The surface that this 71-residue minibinder covers on CinA, a bacterial damage-inducible protein, consists of an exposed β-strand, nearby loops and the face of a helix. No affinities have been measured, so every structure and outcome described here is a computed prediction.

Target sequence: MKNLESLVKQLKGNNIKVAVAESCTGGLLAAELTSIPGSSEFFEIGLITYSNEAKINLLGVKNSTIQQYGAVSENTAKEMALRIRDIANAHIGIAITGIAGPGGGSKDKPVGLVYIGIAMENNILIYKHLFAGNRKNIRKQSVSSAIANSLLLLMEER

Starting binder: MYLTIPRDDSFYEKVKAAAKKIGIKYKRYGLSEDGDDEGITIRVKDKNKEKRDAFDDAVQELYLEFVAEEQ

In silico complex, binder last:
Amino acid sequence: MKNLESLVKQLKGNNIKVAVAESCTGGLLAAELTSIPGSSEFFEIGLITYSNEAKINLLGVKNSTIQQYGAVSENTAKEMALRIRDIANAHIGIAITGIAGPGGGSKDKPVGLVYIGIAMENNILIYKHLFAGNRKNIRKQSVSSAIANSLLLLMEER
Amino acid sequence: MYLTIPRDDSFYEKVKAAAKKIGIKYKRYGLSEDGDDEGITIRVKDKNKEKRDAFDDAVQELYLEFVAEEQ
Repeated sequence: MKNLESLVKQLKGNNIKVAVAESCTGGLLAAELTSIPGSSEFFEIGLITYSNEAKINLLGVKNSTIQQYGAVSENTAKEMALRIRDIANAHIGIAITGIAGPGGGSKDKPVGLVYIGIAMENNILIYKHLFAGNRKNIRKQSVSSAIANSLLLLMEER
Repeated sequence: MYLTIPRDDSFYEKVKAAAKKIGIKYKRYGLSEDGDDEGITIRVKDKNKEKRDAFDDAVQELYLEFVAEEQ
């Protein structure tokens, strides 16, 4: 059974609503989640906050967070996940921010660095990923990881 | 702290060595340890922030070496 199908079964079965905030994945997470028929039962909204200004002005990520830690950071991913959940009045907020490349990396924040934040109930968990591969690989791995981590977290709530 | 790294045995051995040198404990985490296409995820529960930061830095340096070798 695929992680996507298992996640969707859990979401529908428990009447759980999901909202997503994406950056480097460009909407691929929302597209994957909505590829399953009946996705309107659990999927609320997806925002593609590709720029720092969009993160600040649309999601409400603090300007100070981006100035101090950068857009690709544990702190920004945390705020993105919490904010998208609140905006959507959803049960789960999933955030992805990272560097898909081929450019934009540095020694401190290399290409392949991706933070995934998941806000669920009283938990906010941030997953740091160092993905190998090209831009396409990094984006796809980010989506797969967001789905797998969400499924795992739901299963562990028991 | 949750950290996902490329699935590569040689790389993972270096990560384990870094953890031992720093004196930090971790365990593998995820739905499948050997079938996870997203790489190896590890969970670090050590409360010592300086050790966690040092480990994070060490793993990232190892990652930079890893991707350089793959070019």

The binder's first strand pairs with the target's backbone at K128 and L130. Its second strand lies against the target helix around L152, and its second helix meets the target loop around P110. Each round edits the incumbent, the best design so far, and is judged against it.

Round 1 is L3K + E61D + L64F. Binder L3 rests on target K128, while in the second helix E61 grazes target K107 and L64 lies against target P110. The combination is predicted to destabilize the complex severely. No reliable binding mode emerges, so the cause is uncertain, though a lysine beside target K128 could suffer charge repulsion.

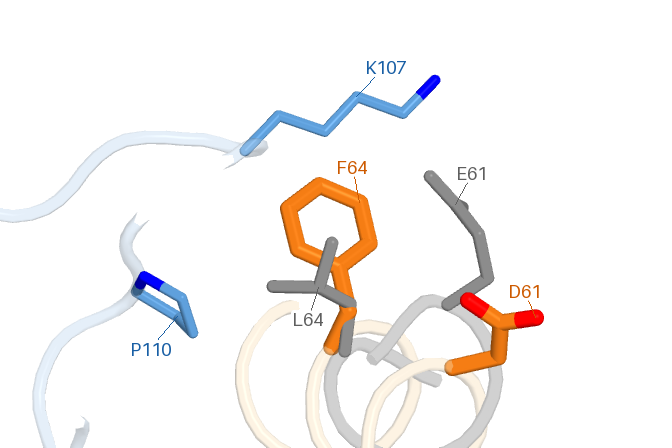
L64F and E61D near target K107 and P110, with old side chains gray, new ones orange and target residues blue. Dashes in these pictures mark polar contacts in a single prediction; a bond that most other predictions lack is treated as absent in the text.

Round 2 returns to that leucine with L3I + I42L; I42, in the binder's third strand, has no lasting target contact. The pair is predicted to stabilize the complex and becomes the incumbent. I3 still rests on target K128, and L42 stays off the interface. The contacts do not explain the gain, although β-branched isoleucine generally suits a strand.

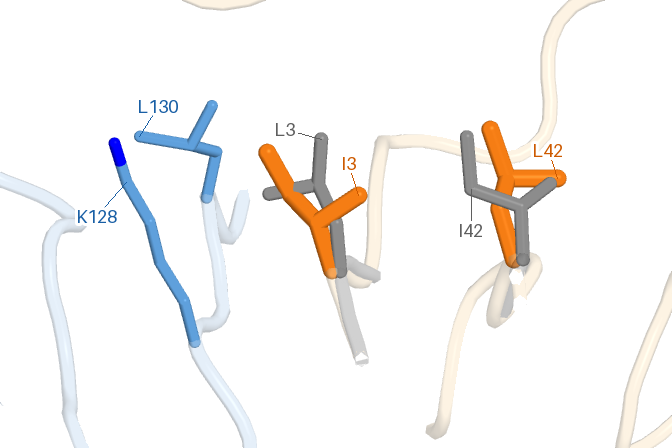
L3I and I42L, with target K128 and L130.

Round 3 brings Y2F + G39N + E70N. Binder Y2 lies on target L125 and Y127 and shares a backbone hydrogen bond with K128, whereas G39 (third strand) and E70 (second helix) make no persistent contact. A large stabilization is predicted, and all three edits are carried forward.

F2 keeps target Y127 and the backbone bond, N70 remains free, and N39 now lies against target F131 and hydrogen-bonds to Q141. Some contacts fade, including the bond from binder T4 to target H129. The new amide at 39 plausibly drives the gain, but it is not tested alone.

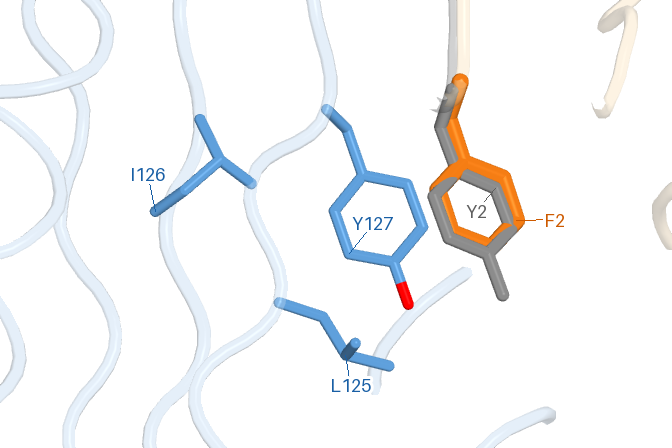
Y2F beside target L125, I126 and Y127.

Round 4 tries K27T + Y63F. K27, in the binder's second strand, is off the interface; Y63, in its second helix, nestles against target P110, L130 and F131 and hydrogen-bonds to the backbone of V111 and F131. Predicted stability is about the same, and the incumbent stays. F63 loses the bonds but keeps the packing, suggesting that the ring matters more than the hydroxyl.

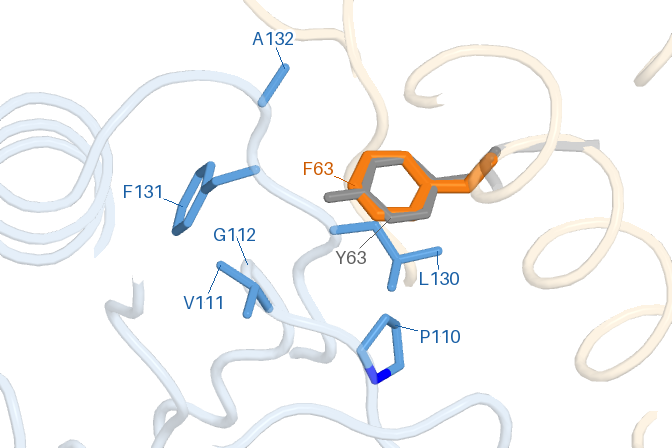
Y63F among target P110, V111, G112, L130, F131 and A132.

In round 5, L31I + V44I + Y63F pairs that tyrosine edit with changes to binder L31, a second-strand residue touching target A148, L151 and L152, and to the noncontacting V44. The complex is predicted to be neither stabilized nor destabilized. I31 gives up target A148 and F63 again sheds its hydrogen bonds, at no evident net cost.

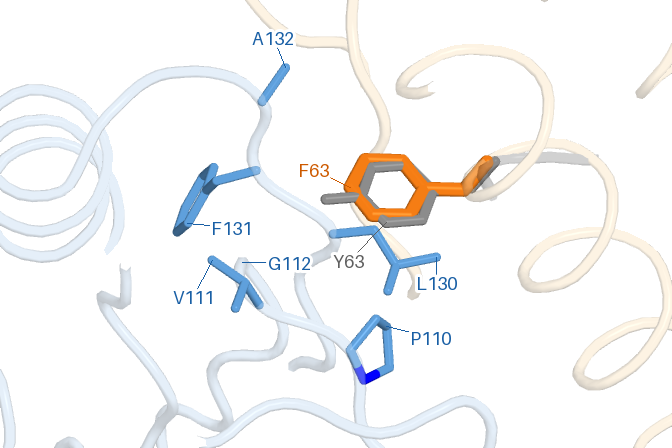
Y63F beside target P110, L130, F131 and their neighbors.

Round 6 is I3E + D34G. Binder I3 now only brushes target K128, and loop residue D34 has no stable partner. These edits are predicted to destabilize the complex greatly. E3 forms no salt bridge with the lysine, and binder L31 and Q60 lose target L151 and L130, respectively. Glutamate may suit the strand poorly, or glycine may loosen the loop.

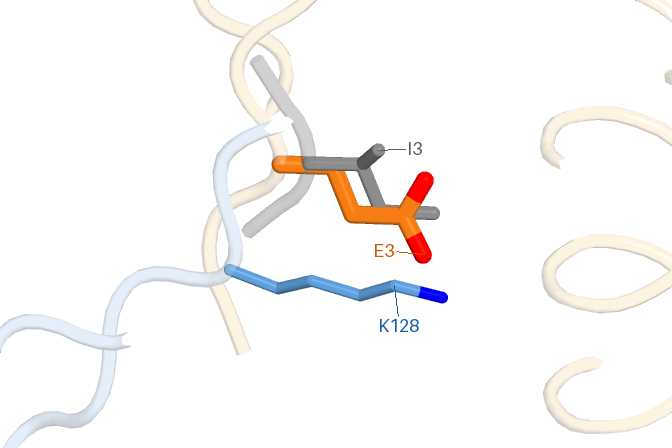
I3E next to target K128.

Round 7 combines G30V + Y63F, altering a second-strand glycine that skims target L152 and the tyrosine beside target P110. Predicted stability holds level, so neither edit is kept. V30 adds no real packing, and F63 retains its nonpolar partners.

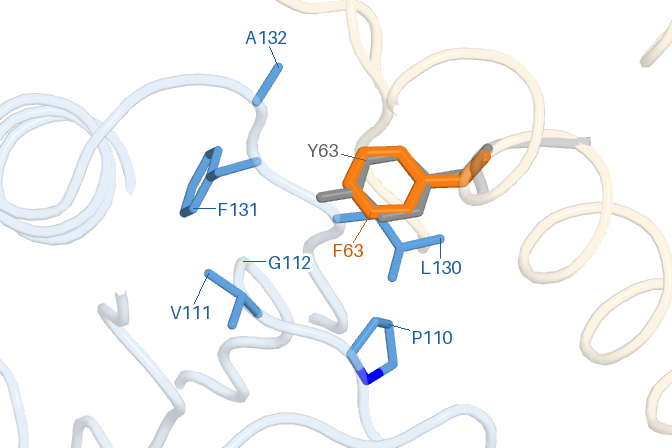
Y63F with target P110 to G112 and L130 to A132.

Round 8 introduces F2H + I24V + E38L. Binder F2 lies on target Y127; in the binder's loops, I24 is clear of the target and E38 grazes target Q141. No appreciable shift is predicted. H2 preserves the Y127 contact and backbone bond, so a smaller ring appears to serve, while L38 settles against Q141 without apparent benefit.

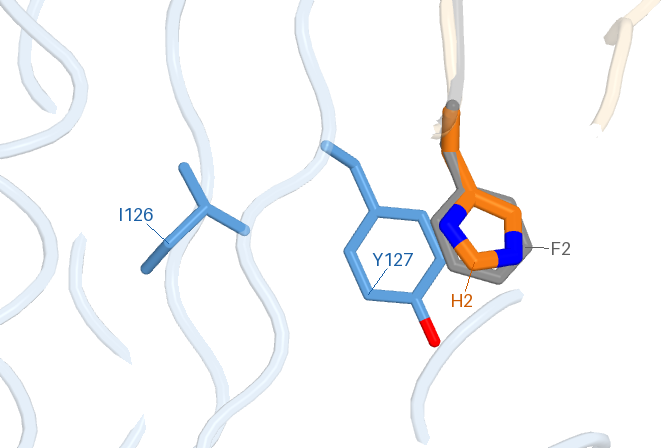
F2H beside target I126 and Y127.

Round 9 applies T4Q + Q60K + Y63M. Binder T4 pairs with the backbone of target K128 and L130 and touches H129. Q60, in the second helix, hydrogen-bonds to target K128 and the backbone of K107 and D108, and packs against P110 and L130, as does Y63. The prediction is a severe destabilization, with no dependable docked arrangement. Losing a strand-favoring threonine, putting positive charge among target lysines or removing the ring could each be responsible.

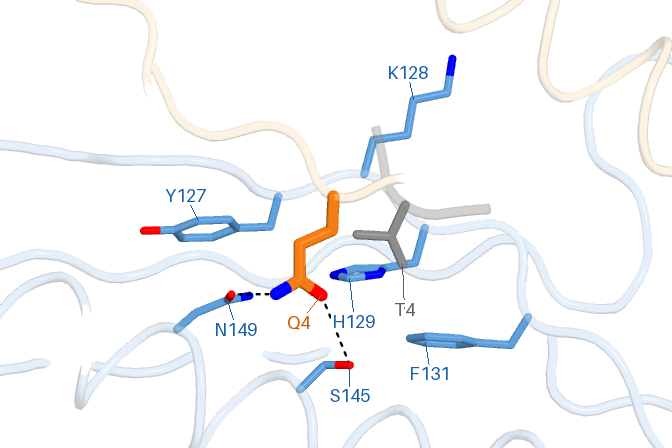
T4Q amid target Y127, K128, H129, F131, S145 and N149.

Round 10 tests D9E + Y63F, joining a noncontacting residue of the binder's first helix to the tyrosine against target F131. The complex is predicted to be about as stable as before. E9 finds no partner and F63 keeps its packing, though binder P6 slips off target A132.

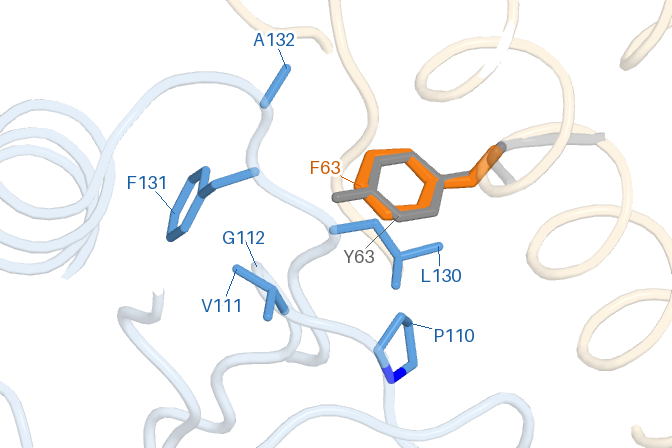
Y63F near target P110, V111, F131 and surrounding residues.

Round 11 makes F2Y + L31H + L64Q, at binder residues resting on target Y127, the target helix and target P110, respectively. Predicted stability is essentially unchanged. Y2 regains target L125 and Q64 still meets P110, but H31 loses steady contact with the helix. Leucine at 31 therefore seems dispensable, unless the other edits compensate.

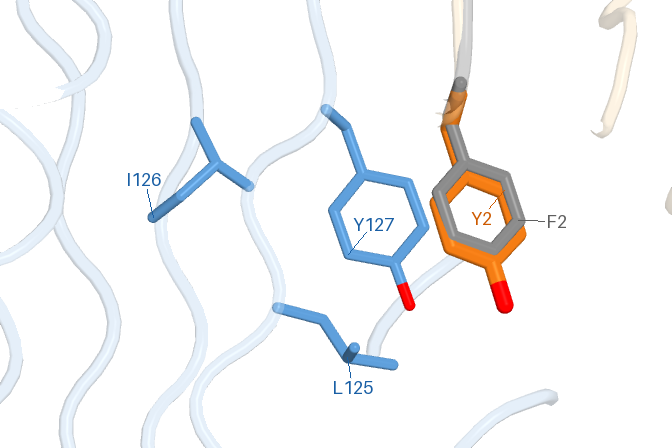
F2Y with target L125, I126 and Y127.

Round 12, F2Y + E13R + Y63F, changes the rings on target Y127 and P110, along with noncontacting E13 in the binder's first helix. Neither gain nor loss is predicted. Y2 reaches target L125, R13 makes no steady contact, and F63 packs without hydrogen bonds, again suggesting that these hydroxyls matter little.

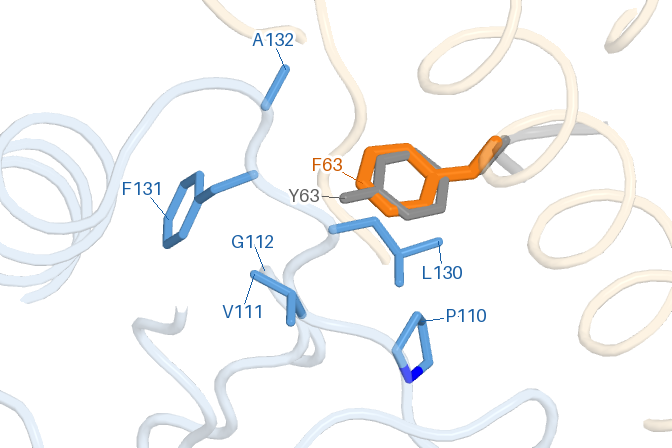
Y63F against the target segments P110 to G112 and L130 to A132.

Round 13 is F2M + L64R, replacing binder side chains that lie on target Y127 and P110. It is predicted to destabilize the complex. M2 keeps its predecessor's contacts, but R64 leaves P110 for target K107, and binder Q60 loses its bond to the K107 backbone. Positive charge beside that lysine is a likely liability, although losing the ring at 2 may contribute.

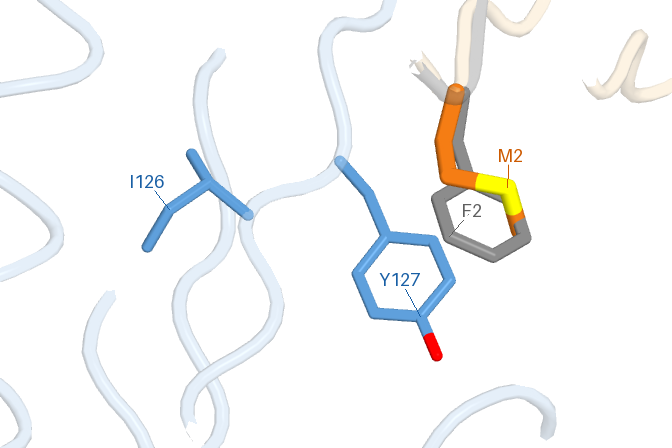
F2M beside target I126 and Y127.

Round 14 takes F2Y + K25E + E33D, changing the ring on target Y127 and two binder loop residues without lasting contacts. Predicted stability stays where it was. Y2 again adds target L125, and E25 and D33 engage nothing. Restoring tyrosine is repeatedly neutral, so Y2F probably does not account for the gain in round 3.

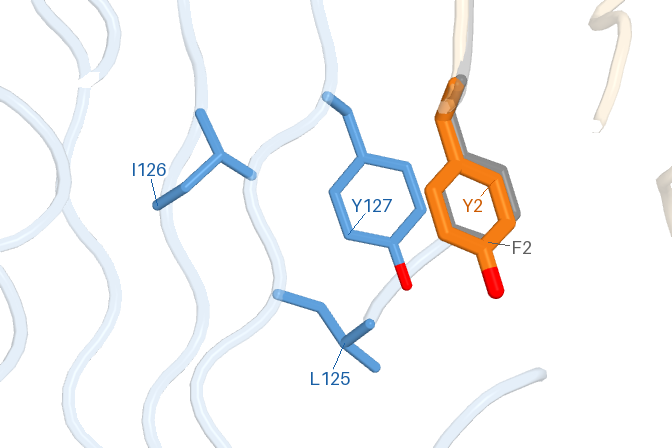
F2Y near target L125, I126 and Y127.

Round 15 edits the binder's second helix with D56F + V59A + E61D. D56 forms a salt bridge with target K128, V59 brushes target L130, and E61 now pairs with target K107. The set is predicted to destabilize the complex drastically, leaving no credible bound structure. Removing one carboxylate and shortening another may deprive the lysines of their partners, while alanine could weaken the binder's own packing.

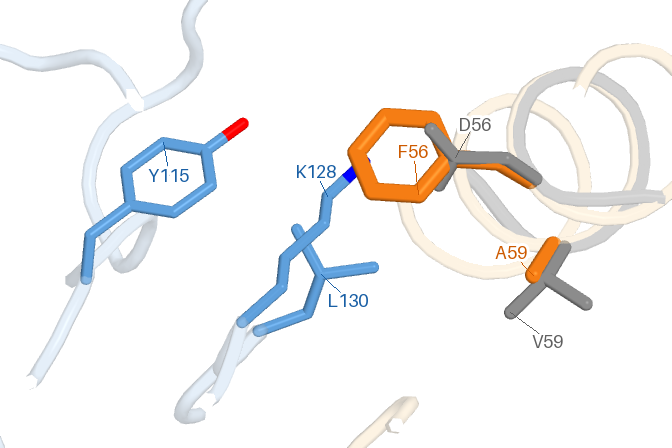
D56F and V59A overlaid on the incumbent's pose, with target Y115, K128 and L130.

Round 16 is R28S + G30V + E33D. Binder R28, in the second strand, and loop residue E33 have no steady contacts, and G30 skims target L152. The trio is predicted to stabilize the complex and becomes the incumbent.

D33 now touches target N3 and hydrogen-bonds to its backbone, while S28 and V30 stay off the interface. Binder I5 gains target L130, and binder Y29 switches its hydrogen bond from target E156 to N149. Since G30V and E33D each appeared in neutral rounds, the gain may depend on R28S or on the combination.

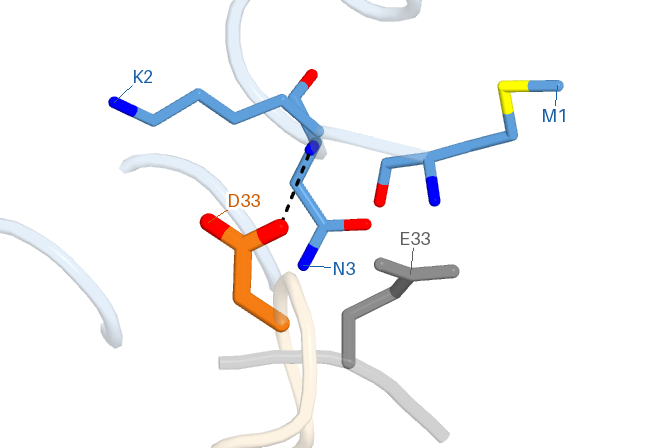
E33D beside target M1, K2 and N3.

This design is the best overall, and is predicted to form a much more stable complex than the starting binder. It carries Y2F + L3I + R28S + G30V + E33D + G39N + I42L + E70N.

Final binder: MFITIPRDDSFYEKVKAAAKKIGIKYKSYVLSDDGDDENITLRVKDKNKEKRDAFDDAVQELYLEFVAENQ

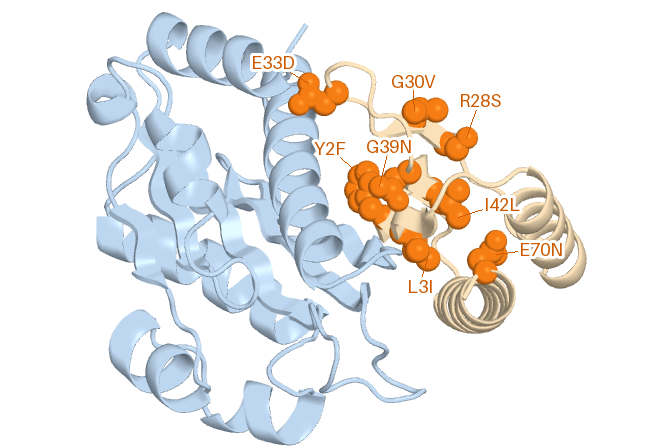
The final complex, with the target pale blue, the binder pale orange and side chains that differ from the start as orange spheres.

The predictions favor a binder that pairs with the target's exposed strand through positions 2 and 4, with a ring at 2 against target Y127, isoleucine at 3 and threonine at 4. Along the second helix, they favor carboxylates at 56 and 61 near target K128 and K107, a hydrogen-bonding glutamine at 60, and tyrosine or phenylalanine at 63 against target P110, L130 and F131. Leucine or glutamine serves at 64.

At the margins, the favored design has asparagine at 39 for target Q141, tyrosine at 29 for N149 and L152, aspartate at 33 for N3, and arginine at 43 in a salt bridge with E156; position 31 appears tolerant. The changes to avoid, all inferred from combined edits, are charge at 3, positive charge at 60 or 64, and loss of the ring at 63 or of the acidic partners for the target's lysines.